Student: The target is a FecR N-terminal domain-containing protein from Pseudomonas. Its sequence is: MKPYFPYPLCDEILTQAAEWCLRLQEGNASVAEREAFAEWVQADPQHAFEYARVLETWELSNALPKAPVSAKPG

The starting design is an 86-residue minibinder: SKRRLLIRAVLALTVHRVAFRLFEASGASPEEFRDVKKAYRDAMKIIDAYKNEPGPDPRMDRIIRKFEKLGNATLREAMKLYRAAN

Structure prediction before any mutation:
Amino acid sequence: MKPYFPYPLCDEILTQAAEWCLRLQEGNASVAEREAFAEWVQADPQHAFEYARVLETWELSNALPKAPVSAKPG
Amino acid sequence: SKRRLLIRAVLALTVHRVAFRLFEASGASPEEFRDVKKAYRDAMKIIDAYKNEPGPDPRMDRIIRKFEKLGNATLREAMKLYRAAN
């Protein structure tokens, strides 16, 4: 028997979370943009949950060691 | 546009990671392994579409490479767990 999951995946919310993640990772989000993000996160517990999943995926992609290109044969 | 495809790739990789976590939790079940493989293929389709878009963008191109590596690593781990359990 599978345990209950708090929320099913939702493409619309994941897309919004991805957009927020990209915007915030650029490092130049304005005060107004950060306030809009905070409001979006607070508007629905599923928003916070899906954003956390996107952020984890993003962080995992950054944590992978780069395969060495083999410092080229030189 | 490359930015739109990058957003779609982020979503697809997130779905792939969620599918992997469900697969892990299931004890590497065959049913969940099918979902991991499907999510991988969906993600790679979007990454391929991104790569076909003209106009180099070094920052976004680097992000796409990181996502491609993550997707490949995730699938490899899933295959390893699947073989060990089945």

Where does it sit?

Tutor: Its first and third helices lie against a mostly helical surface and the target's N-terminal loop. Every structure, gain, loss and tie we discuss is computed rather than measured. Each variant is compared with the parent sequence, meaning the best design so far.

Student: Does the binder replacement V10→L make predicted binding better or worse?

Tutor: Far better. In helix 1, valine touches only target A18, while leucine also reaches C21, V54 and T57, probably filling a largely nonpolar pocket more completely. This becomes the parent sequence.

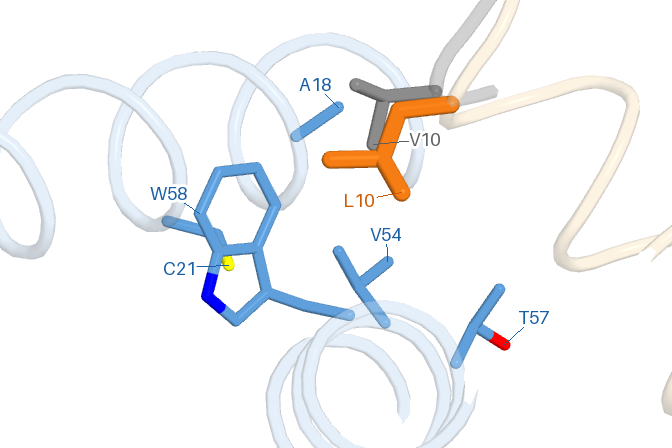
V10→L, with the old side chain gray, the new one orange, and target A18, C21, V54, T57 and W58 blue. These views use one predicted model apiece and draw its polar contacts as dashes; the text goes by what most predictions agree on, which may be fewer bonds.

Student: Suppose I claim F67→V improves predicted binding. Do you agree?

Tutor: I disagree; it comes out far worse. The helix 3 ring rests against target W58 and S61, whereas valine only grazes S61. Binder L10 also loses contacts, suggesting that the ring helps seat its neighbours.

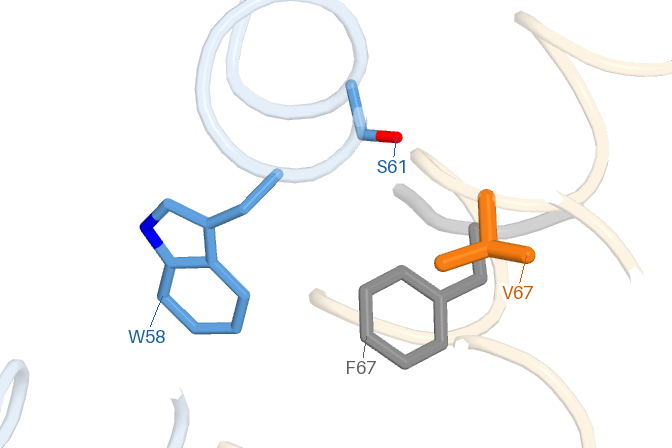
F67→V beside target W58 and S61.

Student: Is R21→E expected to enhance affinity, reduce it or leave it alone?

Tutor: Reduce it greatly. Binder R21, in helix 1, forms a salt bridge with target E56, which glutamate might repel. The variant has no reliable pose, so its contacts are unknown.

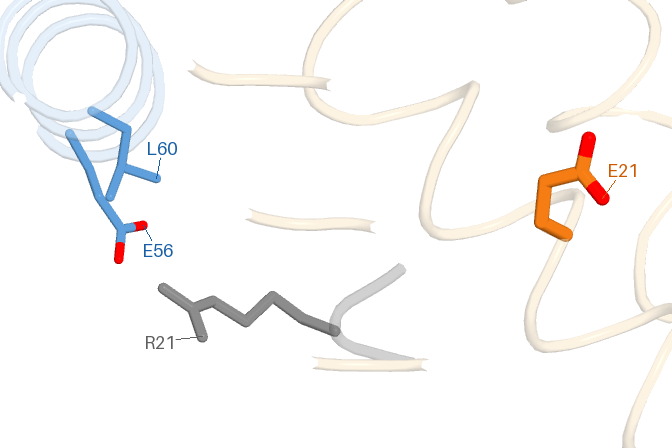
R21→E laid onto the parent's pose, near target E56 and L60.

Student: Do E32→K and F67→Y together bind better or worse in the model?

Tutor: Far worse. In the parent sequence, E32 in helix 2 brushes target K2, and F67 meets target W58 and S61. The variant cannot be placed with confidence, and neither replacement can be singled out.

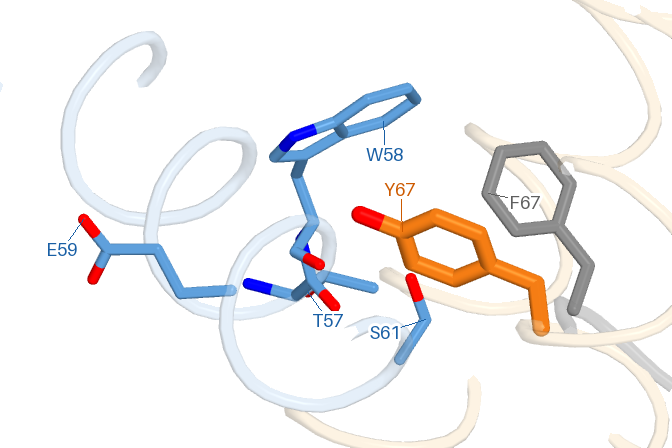
F67→Y laid onto the parent's pose, near target W58 and S61.

Student: Would you agree that T14→S with R17→A gives a better predicted binder?

Tutor: No, a far worse one. In helix 1, T14 touches target R53 and V54 and hydrogen-bonds to T57, while binder R17 lies against target T57 and L60. Shortening both plausibly removes packing, but no dependable pose emerges to confirm that.

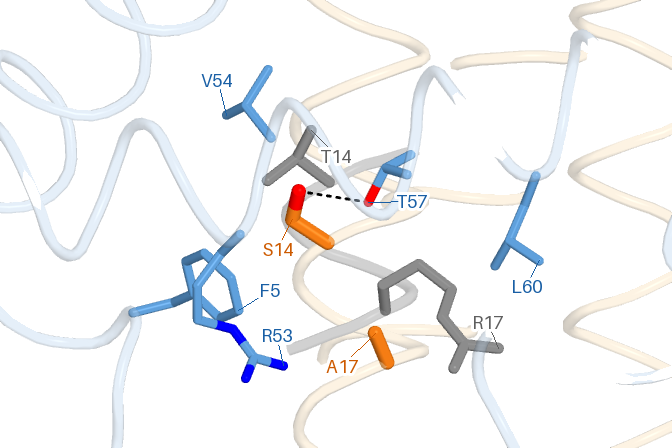
T14→S and R17→A near target R53, V54, T57 and L60.

Student: How would you categorise V15→R combined with R21→E?

Tutor: As enhancing predicted affinity. In helix 1, V15 hardly reaches target L14. Arginine lies against target L9 and L14, hydrogen-bonds to the L9 backbone and pairs with D11. Binder E21 trades the bridge to target E56 for one to R53, though E56's like charge stays close. Since R21→E alone does badly, V15→R appears responsible for the gain. Both are carried forward.

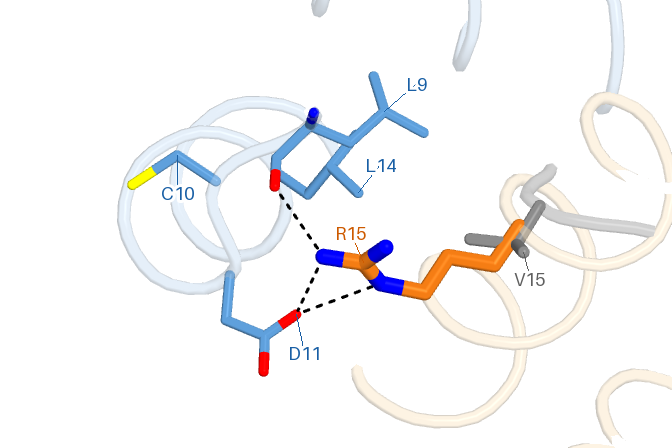
V15→R beside target L9, D11 and L14.

Student: Is modelled binding better or worse with R3→P and L6→A?

Tutor: Far worse. At the start of helix 1, both original residues touch target L22, and R3 bridges to target E26. Proline makes no lasting contact, and alanine only skims L22.

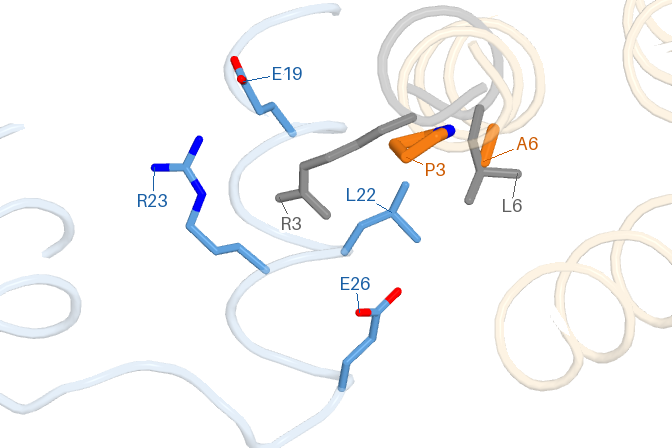
R3→P and L6→A near target L22 and E26.

Student: My claim is that K69→R improves computed binding. Agree or disagree?

Tutor: Disagree; it's about equal. This helix 3 side chain shifts from target L64 to target K66, keeping its charge in what looks like an even trade. The parent sequence stays.

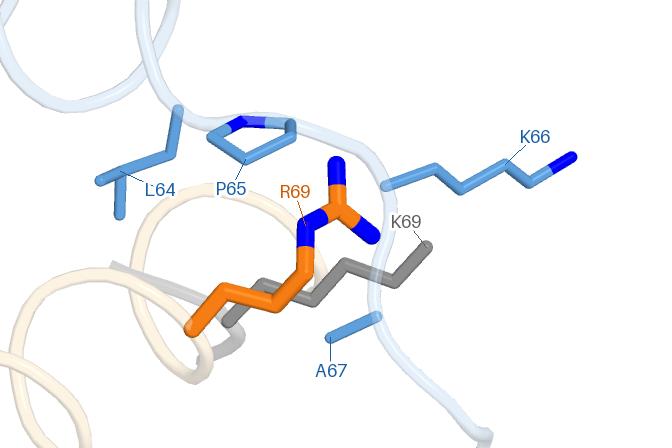
K69→R near target L64 and K66.

Student: Which category does L6→A fall into by itself?

Tutor: Affinity-neutral, by prediction, so L6 stays. Most of its contact with target L22 goes at no evident cost. That points to R3→P, alone or in combination, for the earlier loss.

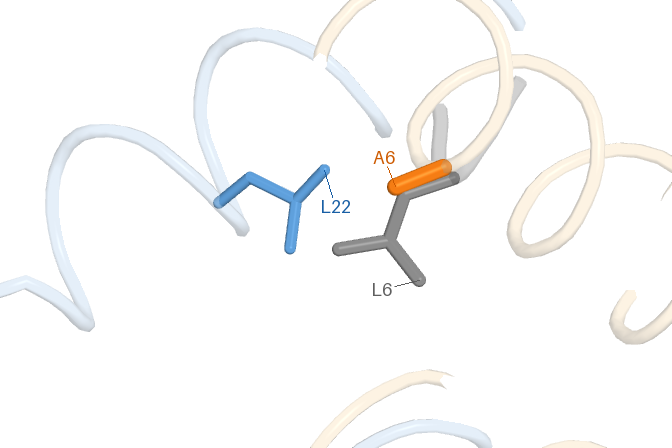
L6→A beside target L22.

Student: Does R15→N leave predicted binding better or worse?

Tutor: Worse. Arginine's contacts with target L9, D11 and L14 all disappear. Asparagine is uncharged and probably too short to replace them.

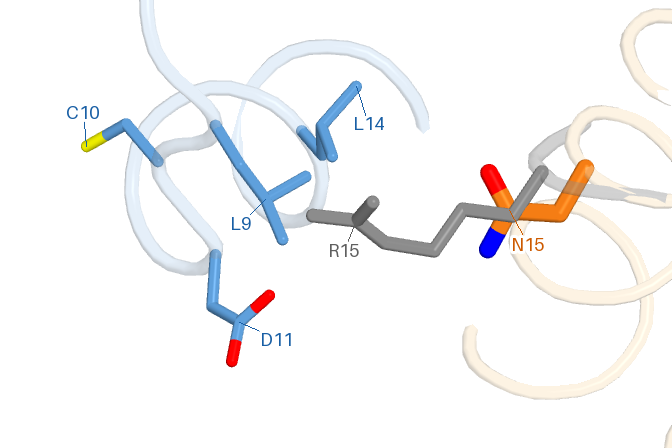
R15→N near target L9, D11 and L14.

Student: Say R3→E with L13→F beats the parent sequence. Do the predictions agree?

Tutor: No, they indicate weaker binding. Position 3 loses target L22 and the bridge to E26, and phenylalanine in helix 1 scarcely touches target T57, where leucine sits closely. Either replacement could be responsible.

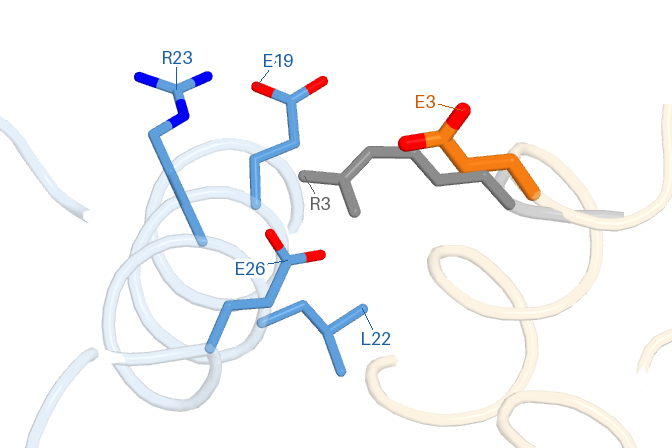
R3→E near target L22 and E26.

Student: Is L11→A enhancing, reducing or neutral?

Tutor: It enhances predicted affinity. This helix 1 position gives up target T15 but keeps L14, while binder L10, T14 and V18 gain contacts with target L22, L14 and R53, respectively. A smaller side chain may let the helix settle closer. This is the new parent sequence.

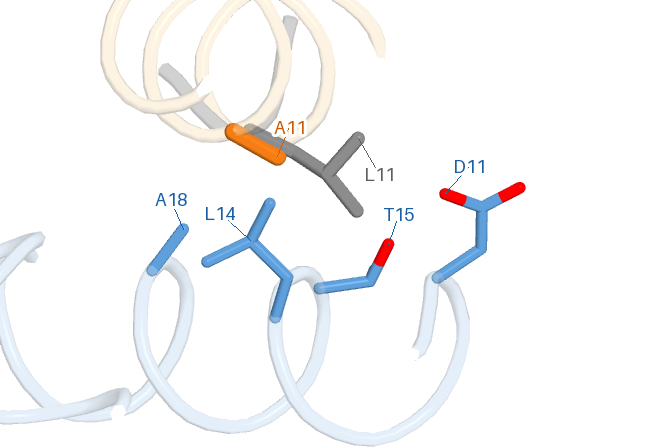
L11→A beside target L14 and T15.

Student: Should we expect better or worse binding from T14→L?

Tutor: Worse, in the model. Leucine still touches target L14, R53 and V54 but lacks the hydroxyl that bonds to T57. Binder L10 and R17 also lose target T57, so both polarity and fit may matter.

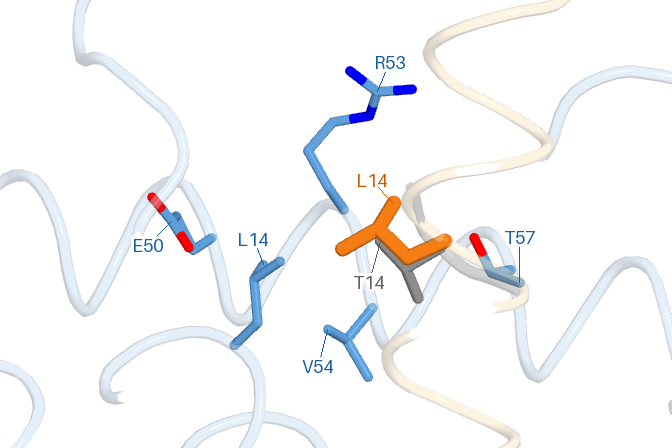
T14→L among target L14, R53, V54 and T57.

Student: I propose that R3→N is a better binder. Agreed?

Tutor: No, predicted binding is about equal, and R3 stays. Asparagine loses the bridge to target E26 and makes no stable contact, so that bridge seems dispensable. Proline's earlier trouble may instead involve its constrained backbone.

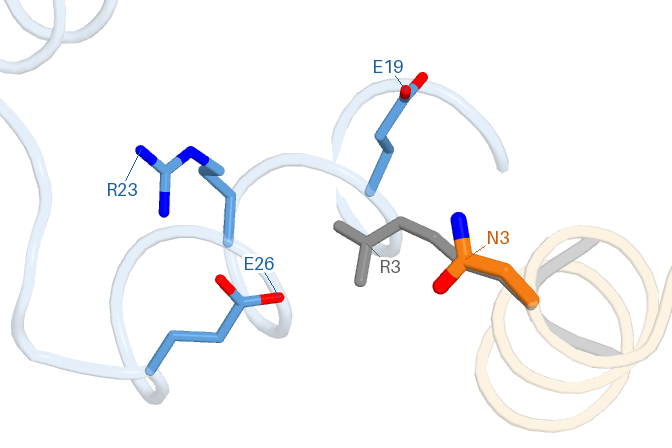
R3→N near target E19, R23 and E26.

Student: How do you classify L70→F?

Tutor: As reducing computed affinity. Leucine in helix 3 fits against target L60, S61 and L64, and phenylalanine loses L64. The ring probably suits this surface less well, even though binder R17 gains a bridge to target E56.

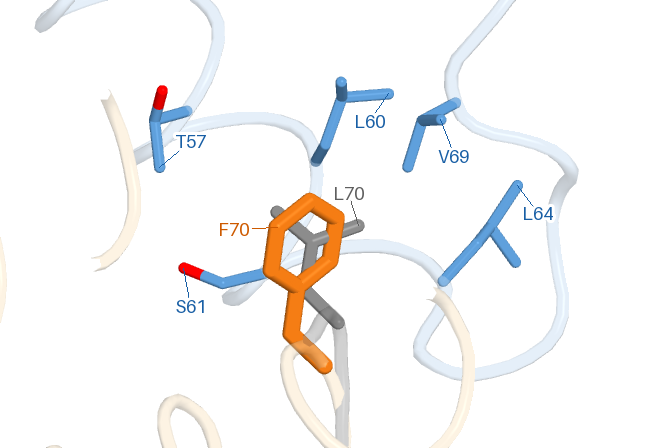
L70→F near target L60, S61 and L64.

Student: Is L10→K better or worse for predicted binding?

Tutor: Worse. Lysine keeps target A18, C21 and V54 but loses L22 and T57, and binder T14 loses its hydrogen bond. A charge is probably costly in so nonpolar a pocket.

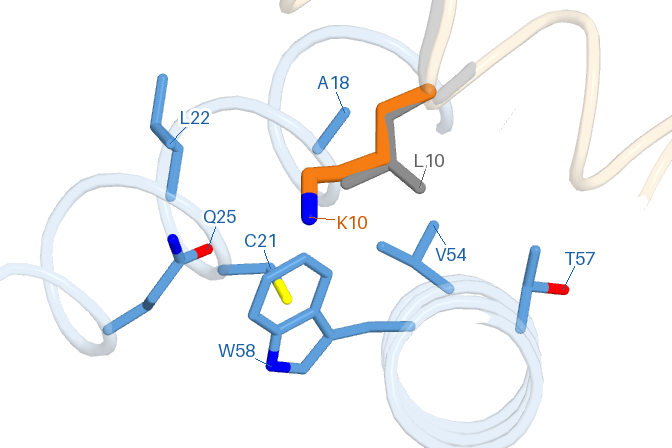
L10→K among target A18, C21, L22, V54 and T57.

Student: Agree or disagree: R4→M with D42→N improves modelled binding.

Tutor: Disagree; it's about equal, so neither is kept. Position 4 in helix 1 loses its salt bridge to target E19, and position 42 in helix 2 has no persistent target contact either way.

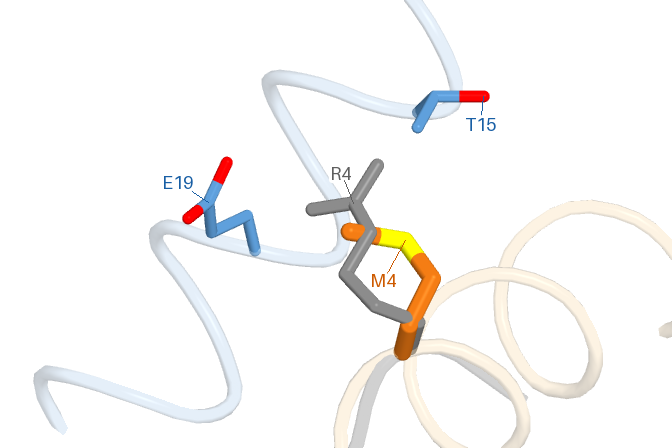
R4→M near target T15 and E19.

Student: Which design ranks highest overall?

Tutor: The one carrying V10→L, L11→A, V15→R and R21→E. It is predicted to bind far better than the start, with a confidently modelled interface: SKRRLLIRALAALTRHRVAFELFEASGASPEEFRDVKKAYRDAMKIIDAYKNEPGPDPRMDRIIRKFEKLGNATLREAMKLYRAAN

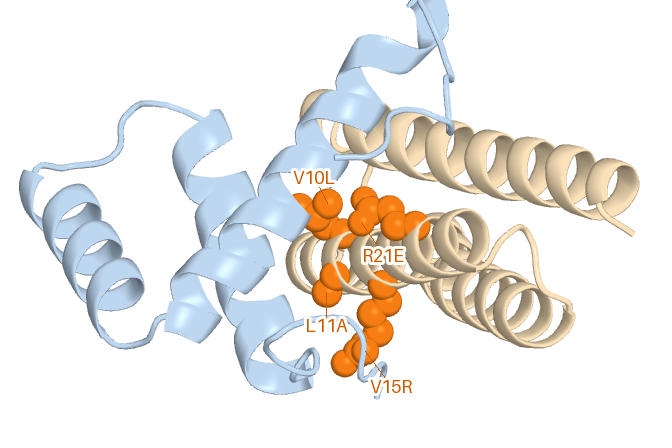
The final complex, with the target pale blue, the binder pale orange and side chains that differ from the start as orange spheres.

Student: So what does this target want from a binder?

Tutor: On helix 1, the predictions favor leucine at 10 for the pocket around target A18, C21 and V54, a small alanine at 11, threonine at 14 to hydrogen-bond with target T57, and a long, positive arginine at 15 to reach target L9 and D11. On helix 3, they favor phenylalanine at 67 against target W58 and leucine at 70 against target L60 and L64. The salt bridges from binder positions 3 and 4 seem to matter little.

They argue against lysine at 10, leucine at 14, a short side chain at 15, valine at 67, phenylalanine at 70, trimming 14 and 17 together, and probably proline at 3. Glutamate at 21 appears acceptable only alongside the supporting contacts of arginine at 15.